# Minibinder replacements against a Flavobacteriaceae lipocalin-like protein

The target was a lipocalin-like domain-containing protein from Flavobacteriaceae, possibly represented by a single domain. Its binding site consisted mainly of β-strands and neighbouring loops, and the binder was a 73-residue miniprotein. All structures and binding outcomes were computational predictions, and none was measured in an assay.

Target sequence: MNKKILFFLFGIVLLGCAKNNPEEQLEHLTGYWEIDRVEITEDSVINYKVNATVDYIEFDGEEGFRKKVKPQFDGSYKTSEDIEEISAQIENDSLRLHYKTPFDEWTETVISAEEDKFSVLNRDGKIYHYTKFTSLLDENEEEK

Starting binder: MIVEVDDVDILVVELDEDEDEPDILEVEVTNPKMSDEKLVELIKDVLRPQYGNKYENAEYENGREKRRVIVHQ

Predicted complex (target, then binder):
Amino acid sequence: MNKKILFFLFGIVLLGCAKNNPEEQLEHLTGYWEIDRVEITEDSVINYKVNATVDYIEFDGEEGFRKKVKPQFDGSYKTSEDIEEISAQIENDSLRLHYKTPFDEWTETVISAEEDKFSVLNRDGKIYHYTKFTSLLDENEEEK
Amino acid sequence: MIVEVDDVDILVVELDEDEDEPDILEVEVTNPKMSDEKLVELIKDVLRPQYGNKYENAEYENGREKRRVIVHQ
């Protein structure tokens, strides 16, 4: 048996089948995120071309929050007072995000998380894919 | 907000811009090949990642020529 072929196949399987581990996933979640797409079913996907809001997520250890913000032309963010509290827990080798507001509680399971994207299984049974958001003002200032 | 799902294009406009959380959304849908009930459910799926559960119990009114749906909280 050719060891180079076996080693190559083993490497491919690990990359294709493995999620990053839950502790590493949590390290990527702090930041500004916009929804990229929602998989309703295997054959139906909602694609977001222009978003009205951005999610700001921040964690300090295993405790954090999420809130909706609206980017402004001047690079600032218009925020609301509505905050979703989050407790991150690792259950069955998956990162689970437990959300709490005064009126509701729910859980999402992180499927993957990397520096510039993450995805979750939402409580509605659909898969939400987010990408890192960059302010338009930051991009314009760099070009100057 | 501009969204595509299958061969349907969806445009969402906030009609009450002086508030952080608008009470009224205008939703324009092209080529809606589904029942009014299914269209409302699709709109809810579209809005949920953007606005959370704010419009889950809102009143949905359908327009006549362009499929326009007015969402009232």

## Round 1: L42V and Q50N

In the binder's helix, Leu42 grazed target Ile40 and Ile46, while Gln50 hydrogen-bonded to target Asn51, Ala52 and Thr53. With L42V and Q50N, predicted affinity held, and the starting design remained the running best. Val42 made no lasting contact, but Asn50 preserved the hydrogen bonds, suggesting that a shorter amide could serve. Binder Arg48 lost its salt bridge to target Asp124 without evident cost.

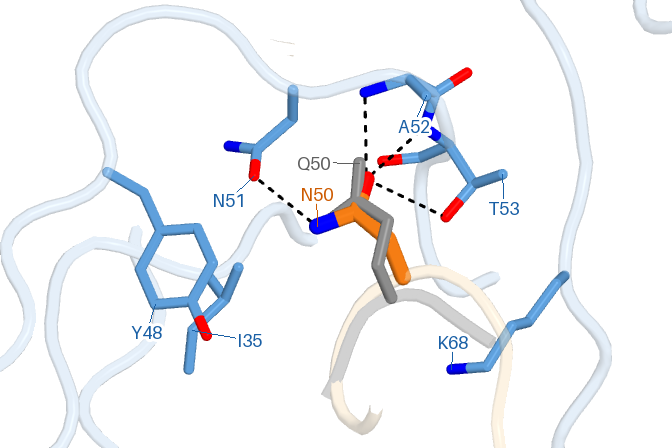
Q50N beside target Asn51, Ala52 and Thr53, with the old side chain gray, the new one orange and target residues blue. These views use one predicted model apiece and draw its polar contacts as dashes; only those that persist from model to model count as bonds in the text.

## Round 2: N62F, G63Y and H72R

Binder Asn62 and Gly63, in the fourth strand, and His72, in the fifth, had no persistent target contacts. N62F, G63Y and H72R together came out ahead in the prediction and were carried forward. The new residues also stayed clear of the target, so contacts did not explain the gain. Aromatic residues favor β-strands and may have steadied the fold.

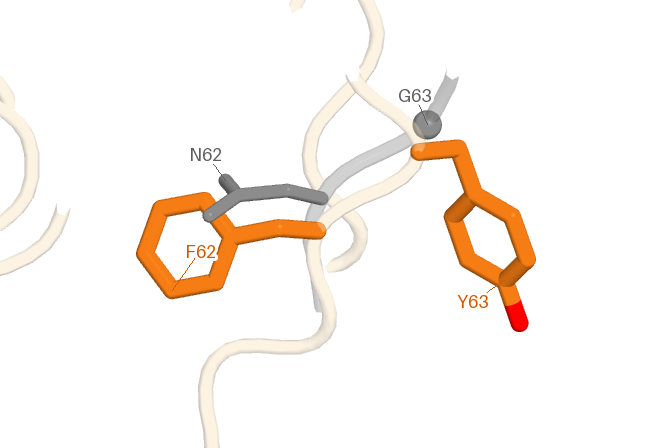
N62F and G63Y, with no target residue close enough to draw.

## Round 3: I2V and E4K

In the binder's first strand, Ile2 paired backbones with target Lys49 and Val50, while Glu4 paired with target Asn47 and formed a salt bridge with target Lys49. The predicted effect of I2V and E4K was negligible, and neither was kept. The salt bridge disappeared but the backbone hydrogen bonds survived, implying that strand pairing mattered more than this charge.

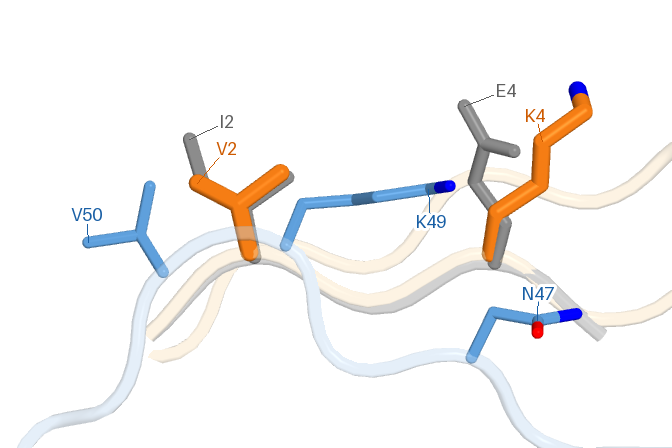
I2V and E4K beside target Asn47, Lys49 and Val50.

## Round 4: V5I and V46I

Binder Val5, in the first strand, and Val46, in the helix, both rested against target Ile46. After V5I and V46I, the modelled interface was plausibly as stable as before, and the running best stood. Binder Ile46 retained the valine's contacts, including a backbone hydrogen bond to target Tyr48, whereas Ile5 only brushed the target. The added bulk apparently offered little.

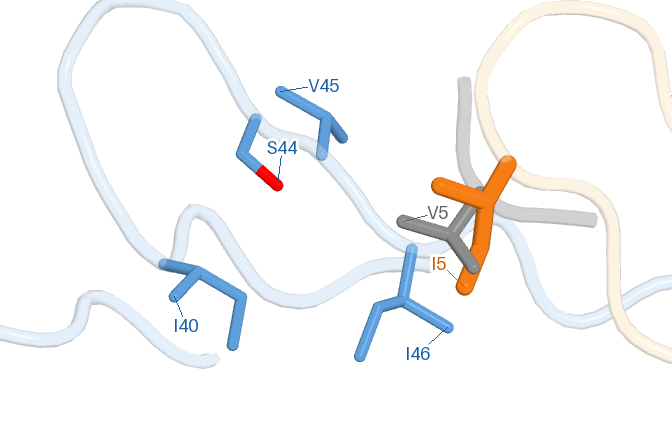
V5I near target Ser44, Val45 and Ile46.

## Round 5: R48K and Q50E

Binder Arg48 formed a salt bridge with target Asp124, and Gln50 bonded to the target's Asn51–Thr53 loop. R48K and Q50E were introduced, and predicted affinity fell. Lys48 lost the bridge, while Glu50 kept the loop hydrogen bonds and lay against target Ile35 and Tyr48. Since round 1 had tolerated losing that bridge, placing a charge against these hydrophobic residues was a possible cause.

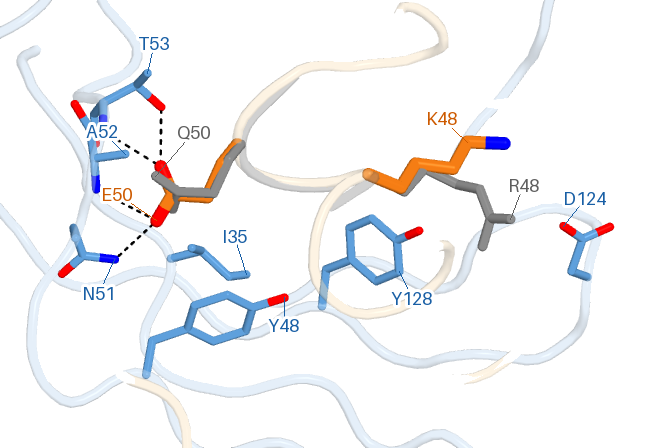
Q50E and R48K among target Ile35, Tyr48, Asn51, Thr53 and Asp124.

## Round 6: V5E, R48E and Q50V

V5E, R48E and Q50V altered the binder's contacts with target Ile46, Asp124 and the Asn51–Thr53 loop, respectively. Predicted binding was far weaker than in the running best. Glu5 hydrogen-bonded to target Ser44, and Glu48 engaged target Lys126 and Tyr128, but Val50 lost the loop hydrogen bonds. That loss, along with a charge beside target Ile46, probably outweighed the additions.

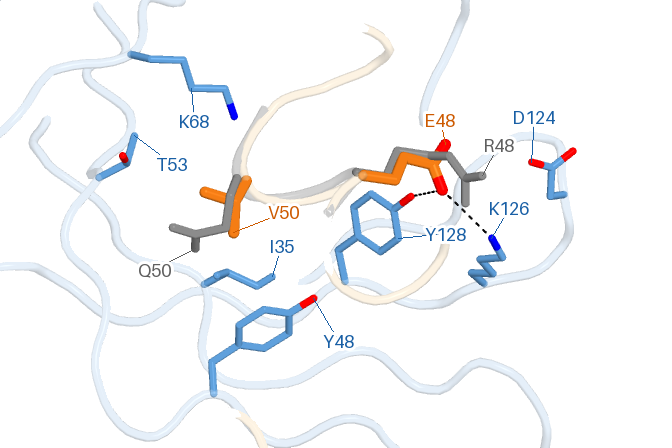
Q50V and R48E near target Tyr48, Thr53, Asp124, Lys126 and Tyr128.

## Round 7: R48H and P49L

Beside binder Arg48 and its bridge to target Asp124, Pro49 nestled against target Ile35, Tyr48 and Tyr128. With R48H and P49L, predicted affinity dropped sharply. His48 lost the bridge, although Leu49 retained proline's partners and its backbone hydrogen bond to target Lys68. Proline's compact, rigid ring may have suited this hollow better, but the replacements were not separated.

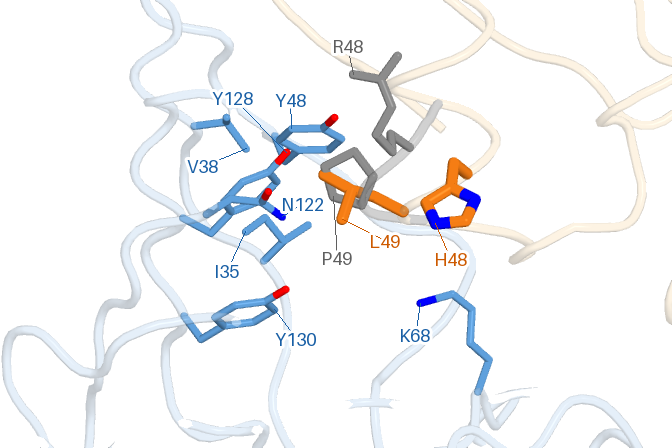
P49L and R48H near target Ile35, Tyr48, Lys68 and Tyr128.

## Round 8: V3A, E14F and G52N

Binder Val3 leaned on target Tyr48, second-strand Glu14 formed a salt bridge with target Lys70, and loop residue Gly52 skimmed target Lys68. V3A, E14F and G52N finished far behind the running best in predicted binding. The binder adopted a different pose, with Ala3 and Phe14 disengaged and Asn52 against target Phe103. Removing hydrophobic and ionic anchors together may have released the original arrangement.

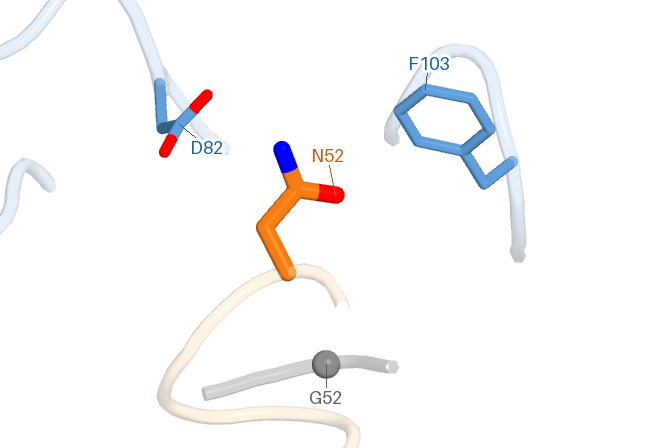
G52N near target Asp82 and Phe103, with the old binder laid onto the new pose.

## Round 9: V3N and E4Q

Binder Val3 contacted target Tyr48, and Glu4 engaged target Asn47 and Lys49. The computed effect of V3N and E4Q was strongly unfavorable. Neither new residue held a target contact, and binder Ile2 lost its pairing with target Val50. Because position 4 had tolerated lysine, the likelier cause was Asn3, a polar residue with little preference for strands.

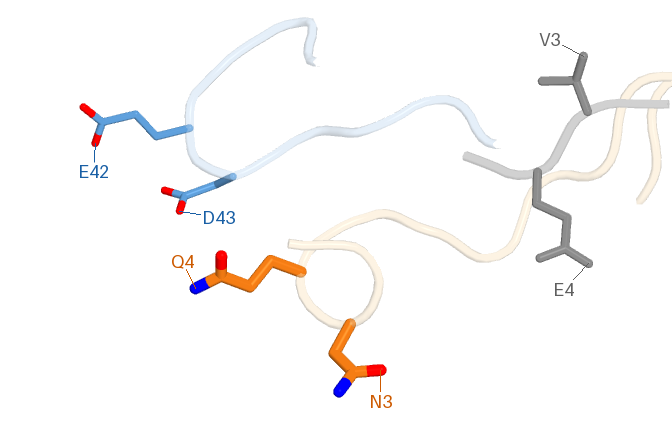
E4Q and V3N near target Glu42 and Asp43, with the old binder laid onto the new pose.

## Round 10: M1L, I2T and N53S

Binder Met1 touched target Tyr48, Ile2 lay against target Lys49 and Val50, and loop residue Asn53 grazed target Asp104 and Arg123. After M1L, I2T and N53S, the modelled interface was less stable. Leu1 and Thr2 preserved their partners, while Ser53 had none, leaving the decline poorly explained. Threonine's polarity may have mattered, since the similarly sized valine had been tolerated.

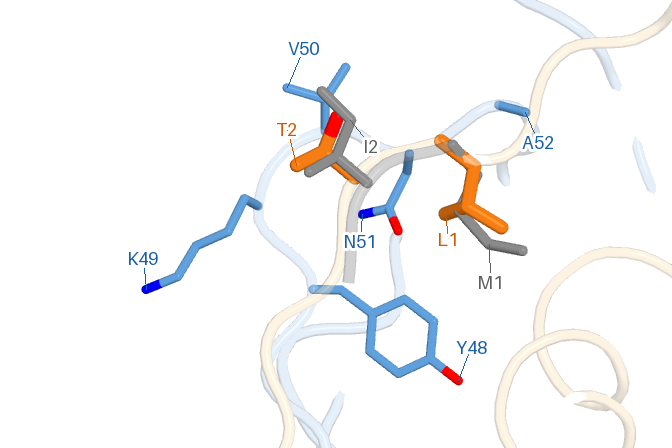
I2T and M1L beside target Tyr48, Lys49 and Val50.

## Round 11: E14Q, D45E and Y51K

Binder Glu14 and Asp45 formed salt bridges with target Lys70 and Lys126, respectively, and Tyr51 lightly touched target Ala52 and Lys68. When the binder received E14Q, D45E and Y51K, its predicted affinity declined. Both bridges vanished, Glu45 reached target Ile40, Ile46 and Tyr128, and Lys51 approached target Lys70. Exchanging attraction for repulsion at that target lysine probably contributed.

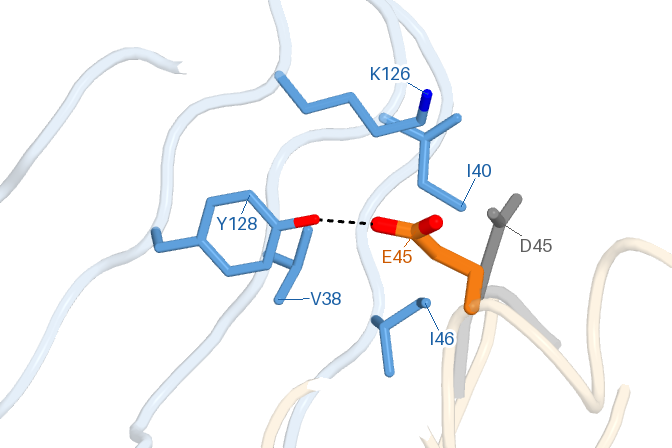
D45E among target Ile40, Ile46, Lys126 and Tyr128.

## Round 12: D45E, Q50Y and Y51F

In the binder's helix, Asp45 paired with target Lys126, Gln50 bonded to the Asn51–Thr53 loop, and Tyr51 made only glancing contacts. The D45E, Q50Y and Y51F variant was predicted to bind more weakly. Glu45 kept its salt bridge this time, but Tyr50 lost the hydrogen bonds to target Thr53, and Phe51 made no stable contact. The bulky tyrosine may have fitted the loop poorly.

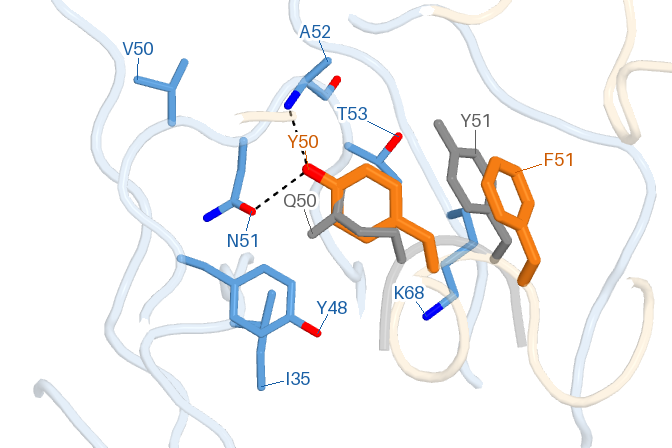
Q50Y and Y51F near target Asn51, Ala52, Thr53 and Lys68.

## Round 13: D9E and K66G

Neither binder Asp9, in the second strand, nor Lys66, in a loop, consistently touched the target. With D9E and K66G, predicted affinity rose, and this variant became the running best. Both positions remained out of contact, although binder Val3 now also met target Ile46. Losing variants had shown that contact too, so the benefit may have been indirect, perhaps through glycine easing a turn.

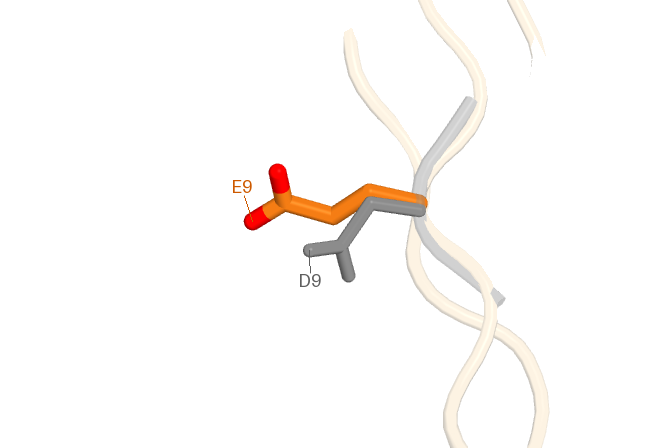
D9E, with no target residue close enough to draw.

## Round 14: V3Y and D20A

Binder Val3 sat against target Ile46 and Tyr48, and loop residue Asp20 skirted target Lys70, Lys78 and Thr79. V3Y and D20A placed far behind the running best in the prediction. Ala20 gained contacts around target Lys78, but Tyr3 lost target Ile46, and binder Met1 moved off target Tyr48. The large ring probably disturbed the strand's seating.

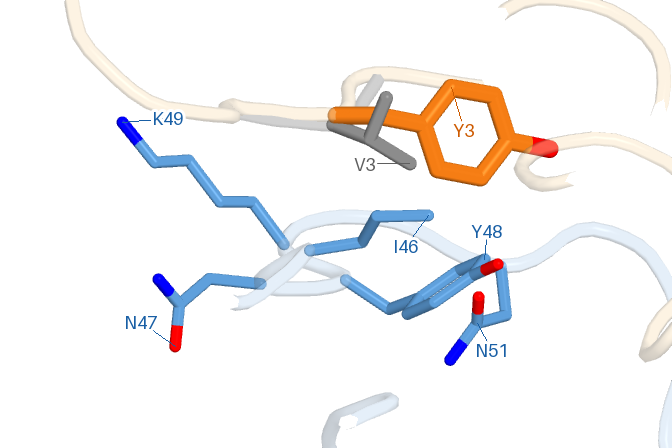
V3Y beside target Ile46, Asn47 and Tyr48.

## Round 15: D6S and P49Y

Binder loop residue Asp6 hydrogen-bonded to target Ser44, and Pro49 occupied the hollow lined by target Ile35, Tyr48 and Tyr128. D6S and P49Y had a markedly unfavorable predicted effect. The pose shifted, Ser6 disengaged, and Tyr49 left target Ile35 and Tyr48 to hydrogen-bond with target Arg66 and Tyr130. Round 4 had tolerated losing the Ser44 bond, which pointed to an oversized residue at position 49.

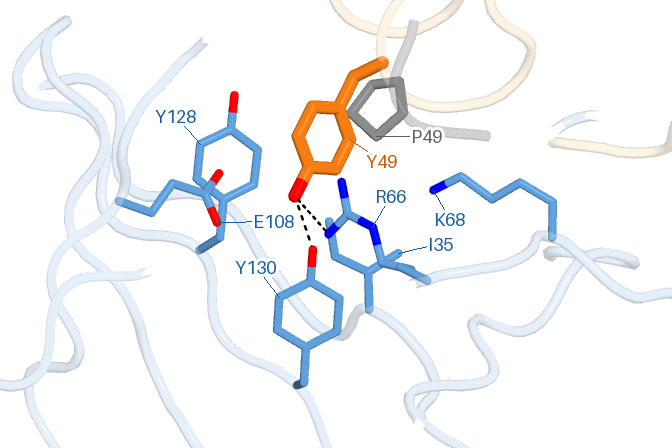
P49Y near target Ile35, Arg66, Tyr128 and Tyr130, with the old binder laid onto the new pose.

## Round 16: E14N, L42I and Q50N

Binder Glu14 paired with target Lys70, Leu42 brushed target Ile40 and Ile46, and Gln50 bonded to the Asn51–Thr53 loop. After E14N, L42I and Q50N, the modelled interface was less stable. Asn50 again preserved the hydrogen bonds, whereas Asn14 and Ile42 had no lasting contacts. Given round 1, the missing Lys70 salt bridge was the likeliest cause.

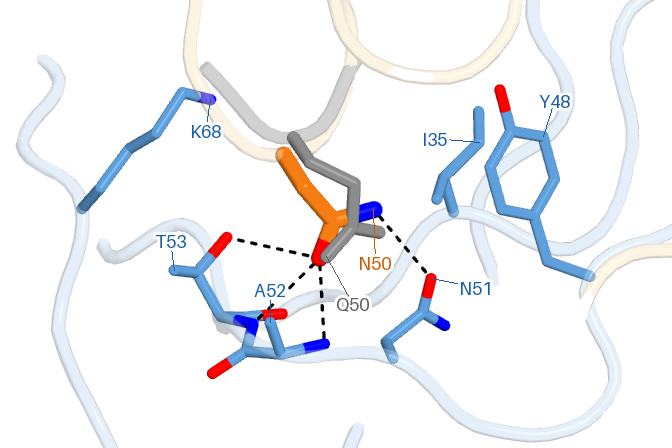
Q50N beside target Asn51, Ala52 and Thr53.

## Final design

The overall best came from round 13 and carried D9E, N62F, G63Y, K66G and H72R, all at positions without steady target contacts. Its interface was confidently modelled, and its predicted binding was far better than that of the starting design.

Final binder: MIVEVDDVEILVVELDEDEDEPDILEVEVTNPKMSDEKLVELIKDVLRPQYGNKYENAEYEFYREGRRVIVRQ

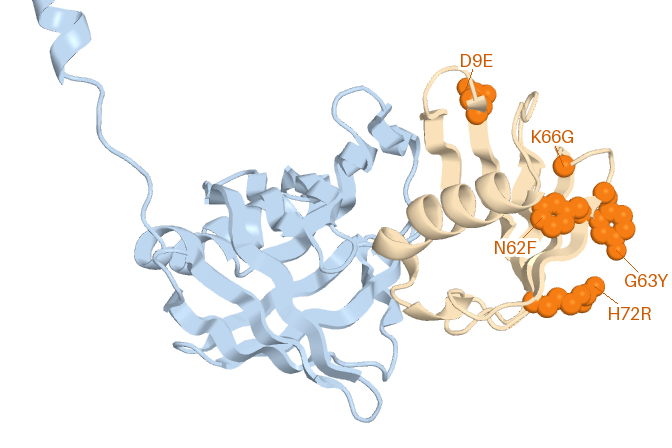
The final complex, with the target pale blue, the binder pale orange and side chains differing from the start as orange spheres.

## What the predictions favored

Because replacements were made in groups, preferences at individual positions remained inferences. The predictions favored a first binder strand paired with target Asn47–Val50, with a branched hydrophobic residue at position 2 and valine at 3, against target Ile46 and Tyr48. Valine or isoleucine suited binder positions 5 and 46, while position 4 tolerated charge reversal.

In the binder's helix, they favored Pro49 against target Ile35, Tyr48 and Tyr128, and a neutral amide at 50 for the Asn51–Thr53 loop. Binder Glu14, Asp45 and Arg48 complemented target Lys70, Lys126 and Asp124, respectively, and every variant replacing one of them was predicted to bind more weakly.

The changes to avoid were smaller, polar or aromatic residues at binder position 3, larger residues at 49, charged or hydrophobic residues at 50, and loss of the acid at 14. The predicted gains came from preserving this interface while altering the binder elsewhere.